# Notebook: a two-helix minibinder on a Bacteroidota sorting domain

The target is a T9SS type A sorting domain-containing protein from Bacteroidota, and the sequence used here may be one domain of it. Domains of this family commonly mark proteins for export through the type IX secretion system.

The site poses a mixed chemical problem. Greasy and aromatic side chains on neighbouring strands call for nonpolar partners, while the polar loops and exposed backbone around them call for hydrogen bonds. A binder has to satisfy both without burying a polar group unpaired. All structures and outcomes below are calculated; none has been measured.

Target sequence: MINLTISQPRELKVNAGADIITGSGTVSLGNNLQVSGGTPDFSYLWLLNDNTIASDKITEVTHSGKYIIKVIDSRNCSASDTVSVVFTSVREITSKLSCRVFPVPAHNTLFLEVPENELIQSLIILSIDGKKLVSLVPPQTGYLKTFETDISFLPKGFYFLLVLMSGQGCMVSFIKN

Starting binder, 63 residues: MSEEEREFAEEYRRTFETLMKTIEEILKEEGQEEMIEIAKIMLREQIMEMLEAMREREREEEQ

On the target, Leu126, Phe158, Phe160, Leu162, Leu164 and Met171 form much of the nonpolar surface. Ser122, Gly130, Lys132, Ser173 and Asn177 lie among or beside them. The binder answers with two helices joined by a loop. Its Leu19, Ile23 and Leu27 on helix 1 and Met42, Gln46 and Met50 on helix 2 all face the target. The starting design is the first current lead.

## Trial 1: p.Met42Leu

The substitution exchanges one nonpolar side chain for another in helix 2. Predicted binding is weaker, and the current lead stays as it was.

Met42 lies against the target's Gly169, Cys170 and Met171. Leu42 keeps these neighbours and adds the target's Ile93 and Leu162, but the binder shifts in its pose. Thr22 of the binder loses its hydrogen bond to the backbone of the target's Gly130 and its contact with Lys132. That lost polar anchor probably outweighs the extra nonpolar contact.

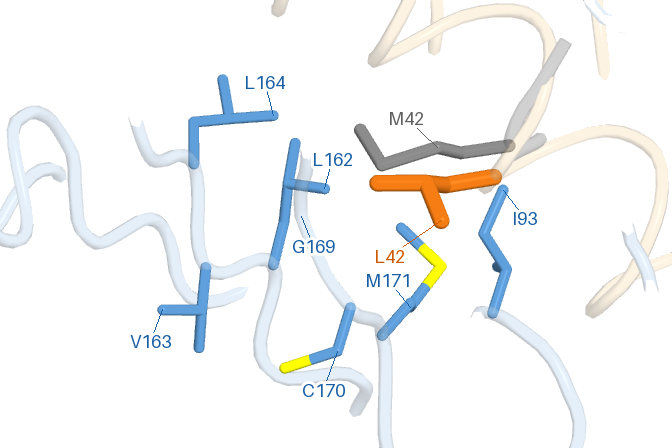
Close-up of p.Met42Leu, with the old side chain in gray, the new one in orange and target residues, including Leu162, Cys170 and Met171, in blue; the old binder is laid onto the new pose. The close-ups each come from a single predicted structure, whose polar contacts are dashed; some don't hold up in repeat predictions, and the text doesn't count them.

## Trial 2: p.Glu45Asn

This helix 2 substitution replaces a charged side chain with a smaller, neutral polar one. Predicted affinity is essentially unchanged, so Glu45 stays in the current lead.

Neither Glu45 nor Asn45 makes a lasting contact with the target. A position this detached probably has little direct say in binding.

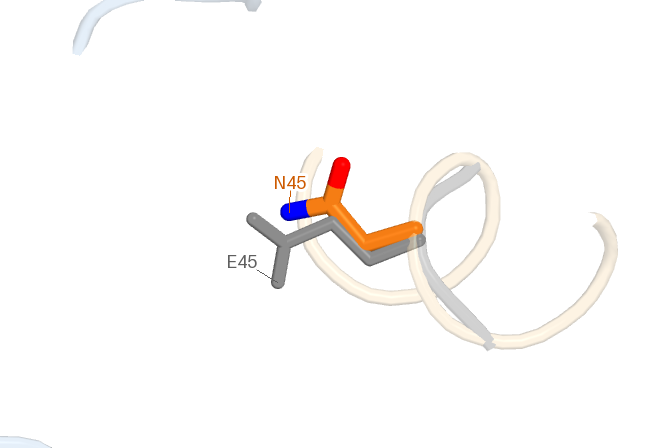
Close-up of p.Glu45Asn, with the old binder laid onto the new pose and no target residue close enough to be drawn.

## Trial 3: p.Ile47Gln

Here a nonpolar helix 2 side chain becomes a polar one. The variant is expected to be a far weaker binder, and the current lead keeps Ile47.

Ile47 only grazes the target's Phe160. With Gln47 the modelled complex is too uncertain for its contacts to be read. A likely reason is that the polar amide suits this nonpolar, aromatic neighbourhood poorly, though the slight original contact alone would not foretell so large a loss.

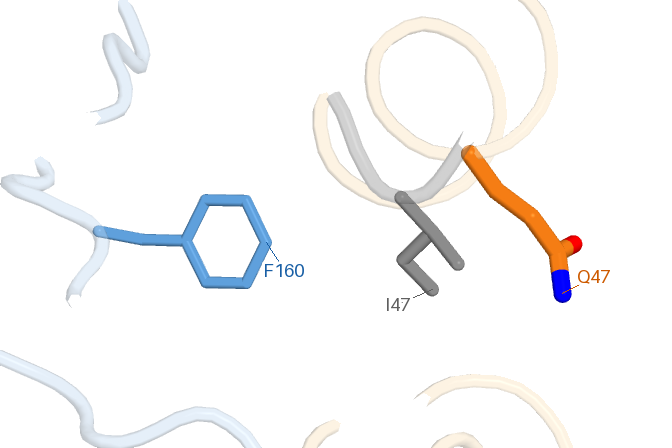
Close-up of p.Ile47Gln beside the target's Phe160.

## Trial 4: p.Thr18Ala with p.Glu30Met

Both substitutions are in helix 1; one trims a small polar side chain, and the other replaces a charge with a nonpolar chain. Predicted binding is about level with the current lead, which keeps Thr18 and Glu30.

Residue 18 has only a light touch on the target's Asp129 and Gly130, as threonine or alanine. Glu30 hydrogen-bonds to the target's Ser122 and rests against Leu164; Met30 contacts both residues without the hydrogen bond. Nonpolar contact may make up for the lost polar one, but the pair was tested only together.

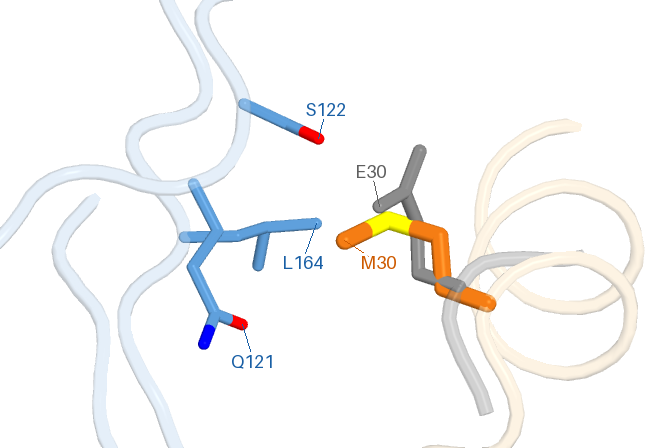
Close-up of p.Glu30Met near the target's Gln121, Ser122 and Leu164, with the old binder laid onto the new pose.

## Trial 5: p.Leu19Tyr with p.Glu34Asp

Position 19, in helix 1, receives a larger aromatic side chain, while position 34, in helix 2, keeps its negative charge on a shorter one. The pair is predicted to impair binding severely, and neither substitution is carried forward.

Leu19 sits against the target's Leu126, Gly130 and Phe160, whereas Glu34 has no steady target contact. The new complex is not modelled reliably enough to show what replaces them. Tyrosine's bulk at the occupied position is the likelier problem, but the trial does not separate the two changes.

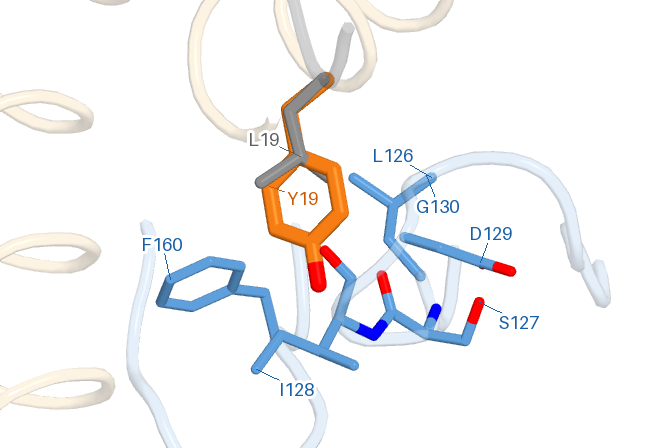
Close-up of p.Leu19Tyr near the target's Leu126, Gly130 and Phe160.

## Trial 6: p.Leu19Asn with p.Glu37Ala

Position 19 now becomes polar, and Glu37 in helix 2 loses its charge. Predicted binding is much the same, and the current lead still carries Leu19 and Glu37.

Asn19 gives up the target's Leu126 but keeps Gly130 and Phe160, and its side chain hydrogen-bonds to the backbone of Ile128. Residue 37 has no steady target contact in either form. The new hydrogen bond may offset the lost nonpolar contact, which would make this spot more open to polarity than its neighbours suggest.

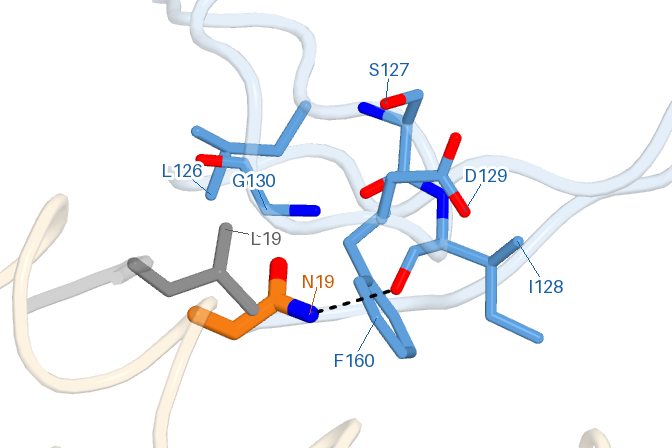
Close-up of p.Leu19Asn near the target's Leu126, Ile128, Gly130 and Phe160.

## Trial 7: p.Ile47Leu

Position 47 is tested again, this time with a nonpolar side chain of the same size but a different shape. Predicted affinity neither rises nor falls appreciably, and Ile47 remains.

Leu47 contacts the target's Ile128 instead of grazing Phe160. Meanwhile, Gln46 of the binder loses a hydrogen bond to the backbone of the target's Met171. Keeping the position nonpolar probably preserves the fit, with the small gain and loss roughly cancelling.

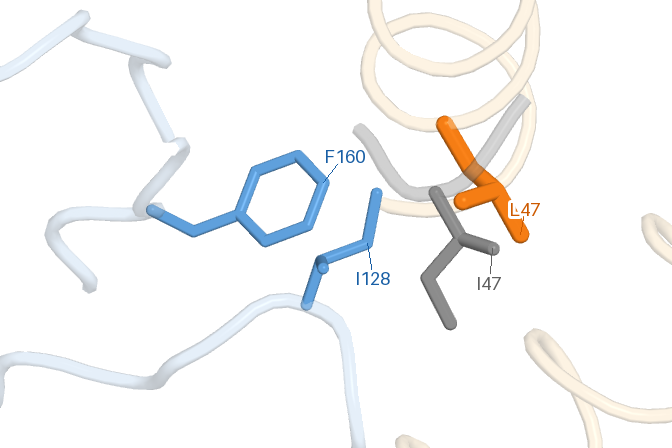
Close-up of p.Ile47Leu near the target's Ile128 and Phe160.

## Trial 8: p.Ile38Asp

Near the start of helix 2, a nonpolar side chain gives way to a negatively charged one. Predicted binding is stronger, and Asp38 enters the current lead.

Ile38 rests against the target's Thr94; Asp38 has no steady target contact. The contacts therefore do not explain the gain. One possible reading is that a charged side chain is more at ease than a greasy one where the only partner was a polar threonine.

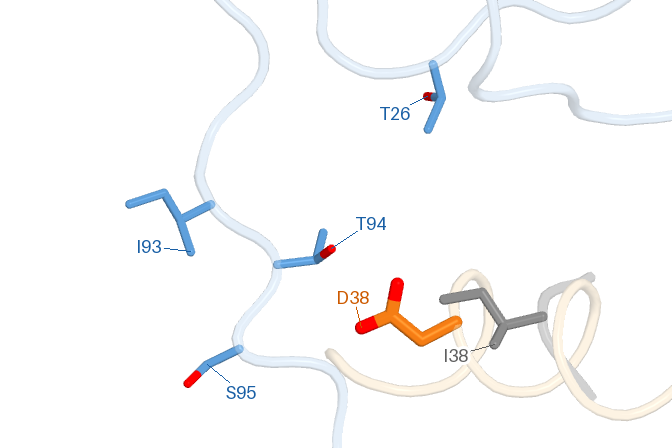
Close-up of p.Ile38Asp near the target's Thr26, Ile93, Thr94 and Ser95.

## Trial 9: p.Leu19Val with p.Ala39Ile

One substitution shortens a nonpolar side chain in helix 1; the other enlarges one in helix 2. Together they are predicted to improve binding, and both join the current lead.

Val19 keeps the target's Gly130 and Phe160 but releases Leu126. Ala39 has only a slight contact with Met171, while Ile39 reaches Leu162, Gly169 and Cys170. The pose shifts, bringing the binder's Leu43 and Ile47 against Phe160, though Gln32 loses its hydrogen bond to the backbone of Met165. The added nonpolar surface at position 39 is a plausible source of the gain, but the pair leaves the credit undivided.

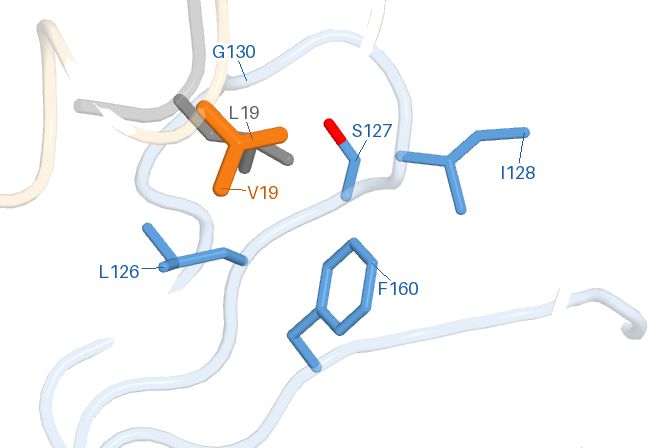
Close-up of p.Leu19Val near the target's Leu126, Ile128, Gly130 and Phe160.

## Trial 10: p.Thr18Ala with p.Gln32Arg

The helix 1 change at position 18 returns, now paired with a longer, positively charged side chain in the loop between the helices. The double variant is expected to be a stronger binder, so Ala18 and Arg32 are both carried forward.

Thr18 rests on the target's Asp129; Ala18 keeps only a light touch there and on Gly130. Gln32 hydrogen-bonds to the target's Gln121, and Arg32 retains that bond while adding others to the backbone of Met165 and Ser166. These extra hydrogen bonds may well help, although the pose also shifts and the trial does not isolate either substitution.

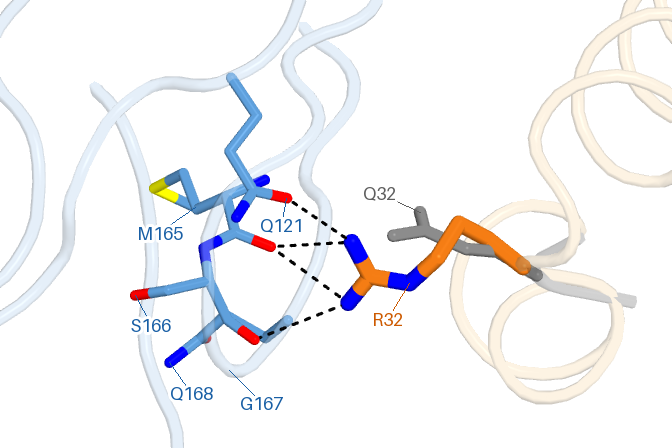
Close-up of p.Gln32Arg near the target's Gln121, Met165 and Ser166, with the old binder laid onto the new pose.

## Trial 11: p.Val19Glu with p.Arg57Lys

Position 19 takes a negative charge, while position 57, in helix 2, trades one positive side chain for another. Predicted binding is practically unchanged; the current lead retains Val19 and Arg57.

Glu19 loses contact with the target's Ile128, keeps Gly130 and Phe160, and hydrogen-bonds to the backbone of Gly130. Arg57's hydrogen bond to the target's Asn177 disappears. Lys57 instead lies against Phe158, with its charge near that of the target's Lys156. The new hydrogen bond at position 19 may balance the less favourable exchange at position 57.

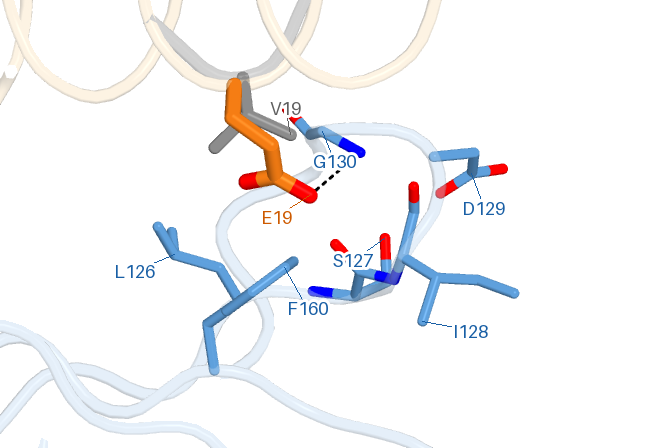
Close-up of p.Val19Glu near the target's Ile128, Gly130 and Phe160, with the old binder laid onto the new pose.

## Trial 12: p.Ile39Leu with p.Met54Ser

Both substitutions fall in helix 2: one reshapes a nonpolar side chain, and the other puts a small polar one in place of methionine. Predicted affinity holds steady, and the current lead keeps Ile39 and Met54.

Ile39 lies against the target's Leu162, Gly169, Cys170 and Met171; Leu39 keeps only Leu162 and Cys170. Residue 54 touches Phe158 in both forms. The retained nonpolar contacts probably cushion the change, though the pair could also hide opposing effects.

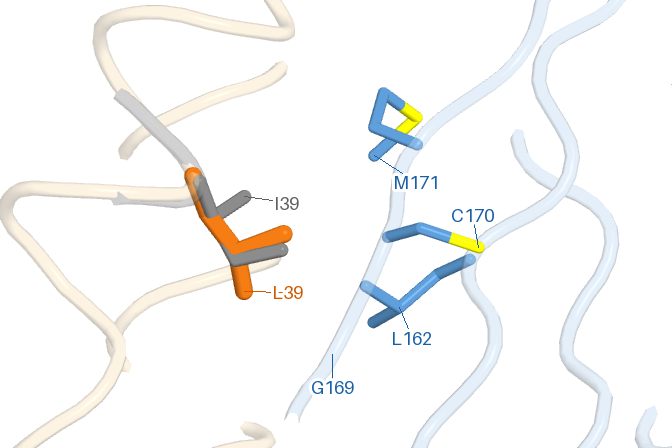
Close-up of p.Ile39Leu near the target's Leu162, Gly169, Cys170 and Met171, with the old binder laid onto the new pose.

## Trial 13: p.Arg13Gln with p.Ala18Gln

These helix 1 substitutions remove a positive charge at position 13 and add a longer polar side chain at position 18. Predicted binding shows no real change, and Arg13 and Ala18 stay.

Arg13 just reaches the target's Asp56, while Gln13 just reaches Asn49. Gln18 gains contact with Asp129 and a hydrogen bond to its backbone. That this brings no predicted benefit is not explained by the contacts; a polar bond at the edge may simply be worth little.

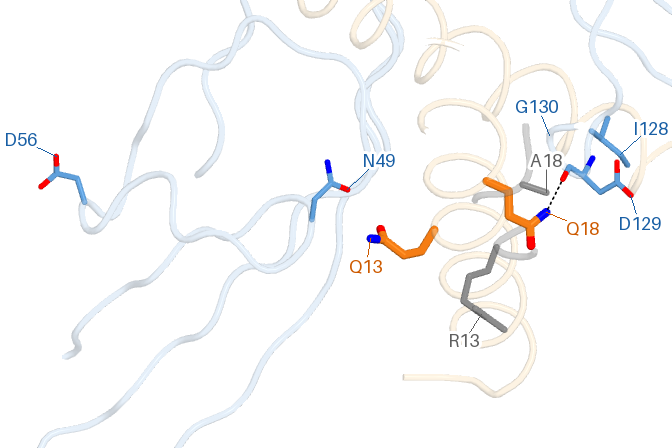
Close-up of p.Arg13Gln and p.Ala18Gln near the target's Asn49, Asp56, Asp129 and Gly130.

## Trial 14: p.Ile39Leu with p.Ile47Tyr

Leucine is tried again at position 39, now alongside a large aromatic side chain at position 47. Predicted binding is much weaker, and both isoleucines remain in the current lead.

Leu39 keeps the target's Leu162, Gly169 and Cys170 but loses Met171. Tyr47 still meets Phe160 and adds a hydrogen bond to the backbone of Ile128. Elsewhere, Thr15 of the binder loses Phe160, and Val19 loses Ile128. Tyrosine's size may force this costly rearrangement; the same leucine was tolerated beside Ser54, but the present pair does not prove the point.

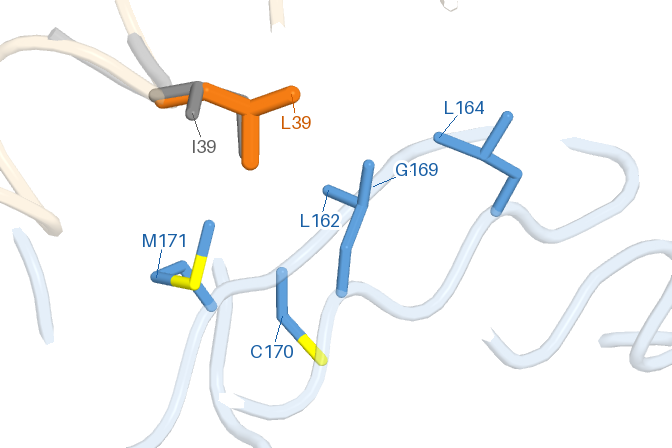
Close-up of p.Ile39Leu near the target's Leu162, Leu164, Cys170 and Met171, with the old binder laid onto the new pose.

## Trial 15: p.Met1Ile with p.Tyr12Leu

One substitution alters the flexible start of the chain, and the other replaces an aromatic side chain in helix 1 with an aliphatic one. Predicted binding stays level, and the current lead keeps Met1 and Tyr12.

Met1 rests on the target's Ile72, and its backbone hydrogen-bonds to Asn76; Tyr12 lies against Ser55. Neither replacement has a steady target contact. These outer contacts are probably worth little, since losing them together carries no clear predicted cost.

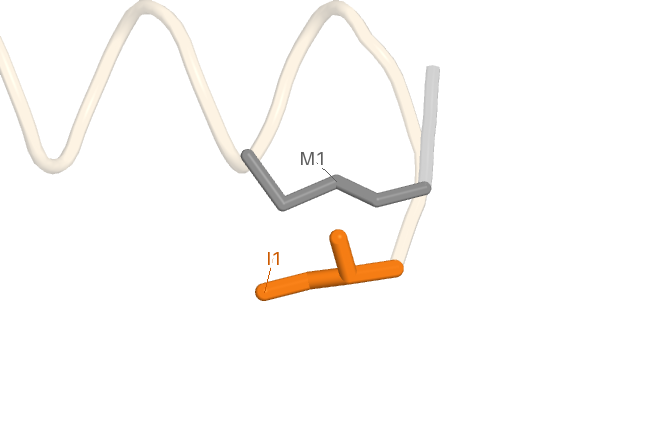
Close-up of p.Met1Ile, with the old binder laid onto the new pose and no target residue close enough to be drawn.

## Trial 16: p.Leu27Ser with p.Met54Gln

Two nonpolar side chains become polar, one in helix 1 and one in helix 2. Predicted binding is again about the same, and neither substitution is adopted.

Leu27 touches the target's Leu164, but Ser27 has no steady contact. Residue 54 stays against Phe158 as methionine or glutamine. The pose shifts, and the binder's Ile23 also loses Leu126. The contacts would suggest a cost, so they do not explain the level result.

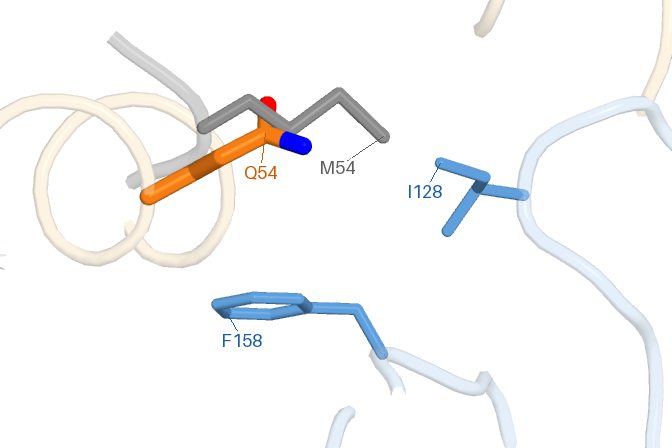
Close-up of p.Met54Gln near the target's Ile128 and Phe158.

## Trial 17: p.Leu27Gly with p.Ile39Ala

Both substitutions remove nonpolar bulk, from helix 1 at position 27 and helix 2 at position 39. The variant is expected to be a weaker binder, and the current lead is retained.

Gly27 loses the target's Leu164. Ala39 keeps Cys170 but gives up Leu162, Gly169 and Met171. New contacts appear elsewhere, including a hydrogen bond from the binder's Glu30 to Ser122. They probably do not repay the lost nonpolar surface, though the two losses cannot be weighed separately.

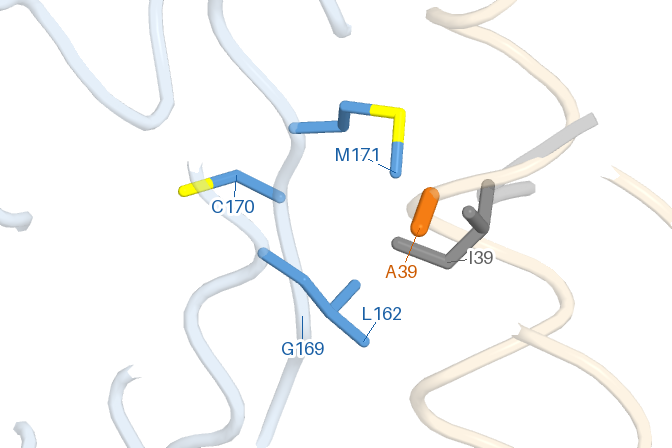
Close-up of p.Ile39Ala near the target's Leu162, Gly169, Cys170 and Met171.

## Trial 18: p.Ala9Asn with p.Met35His

Helix 1 gains a polar side chain at position 9, while helix 2 exchanges methionine for a polar aromatic residue at position 35. Predicted affinity remains about the same, and the current lead keeps Ala9 and Met35.

Ala9 lightly touches the target's Ser55; Asn9 lightly touches Glu60. Met35 contacts Gln168 and Gly169, whereas His35 keeps only Gln168. The partly polar surroundings may explain why histidine is tolerated.

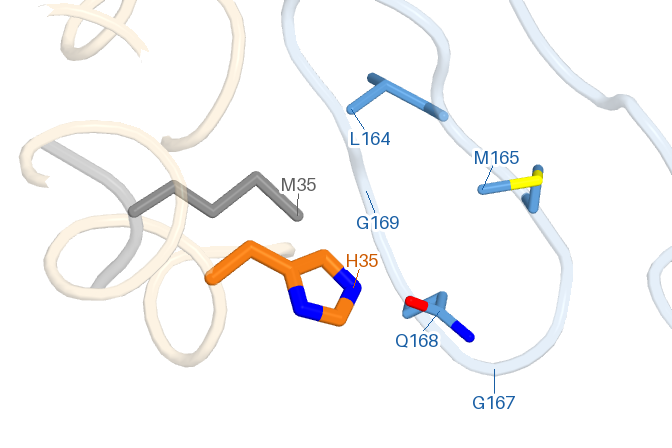
Close-up of p.Met35His near the target's Leu164, Gln168 and Gly169.

## The final design

The overall best is the lead established in Trial 10. It carries p.Ala39Ile, p.Ile38Asp, p.Leu19Val, p.Thr18Ala and p.Gln32Arg, and its predicted binding is far stronger than the starting design's.

Final binder: MSEEEREFAEEYRRTFEAVMKTIEEILKEEGREEMIEDIKIMLREQIMEMLEAMREREREEEQ

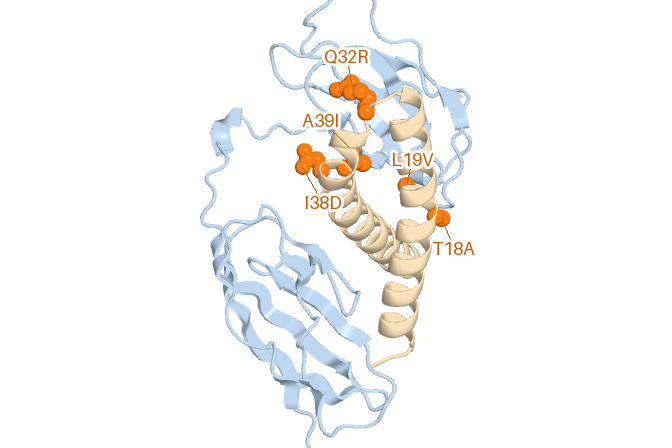
The whole final complex, with the target in pale blue, the binder in pale orange and the side chains that differ from the start as orange spheres.

## What this target wants from a binder

The predictions favor a nonpolar core on helix 2. Position 47 needs a mid-sized aliphatic side chain facing the target's Phe160 and Ile128: isoleucine and leucine are level, glutamine alone is far worse, and tyrosine appears in a pair that fails badly. Position 42 favors methionine over leucine. At position 39, isoleucine arrives in an improving pair and alanine in a weakening one, while leucine's results depend on its partner. Filling the surface around Leu162 and Cys170 therefore looks useful, but is not proven in isolation.

Position 19 is more permissive. Valine belongs to an improving pair, and asparagine and glutamate occur in neutral ones, perhaps because each can hydrogen-bond to the target's loop backbone. Tyrosine, in a failing pair, is a risk.

At the rim, polarity can pay. Aspartate is favored over isoleucine at position 38, the clearest single-substitution gain. Arginine at position 32 is a promising partner for Gln121 and the backbone of Met165 and Ser166, though its gain came together with Ala18.

Elsewhere, extra contacts are an uncertain guide. Positions 1, 12, 30, 35 and 54 tolerate the paired changes tried, and position 27 gives mixed results in pairs. What to avoid most is a polar or bulky aromatic side chain at position 47, followed by any change that unsettles the pose to gain a few contacts.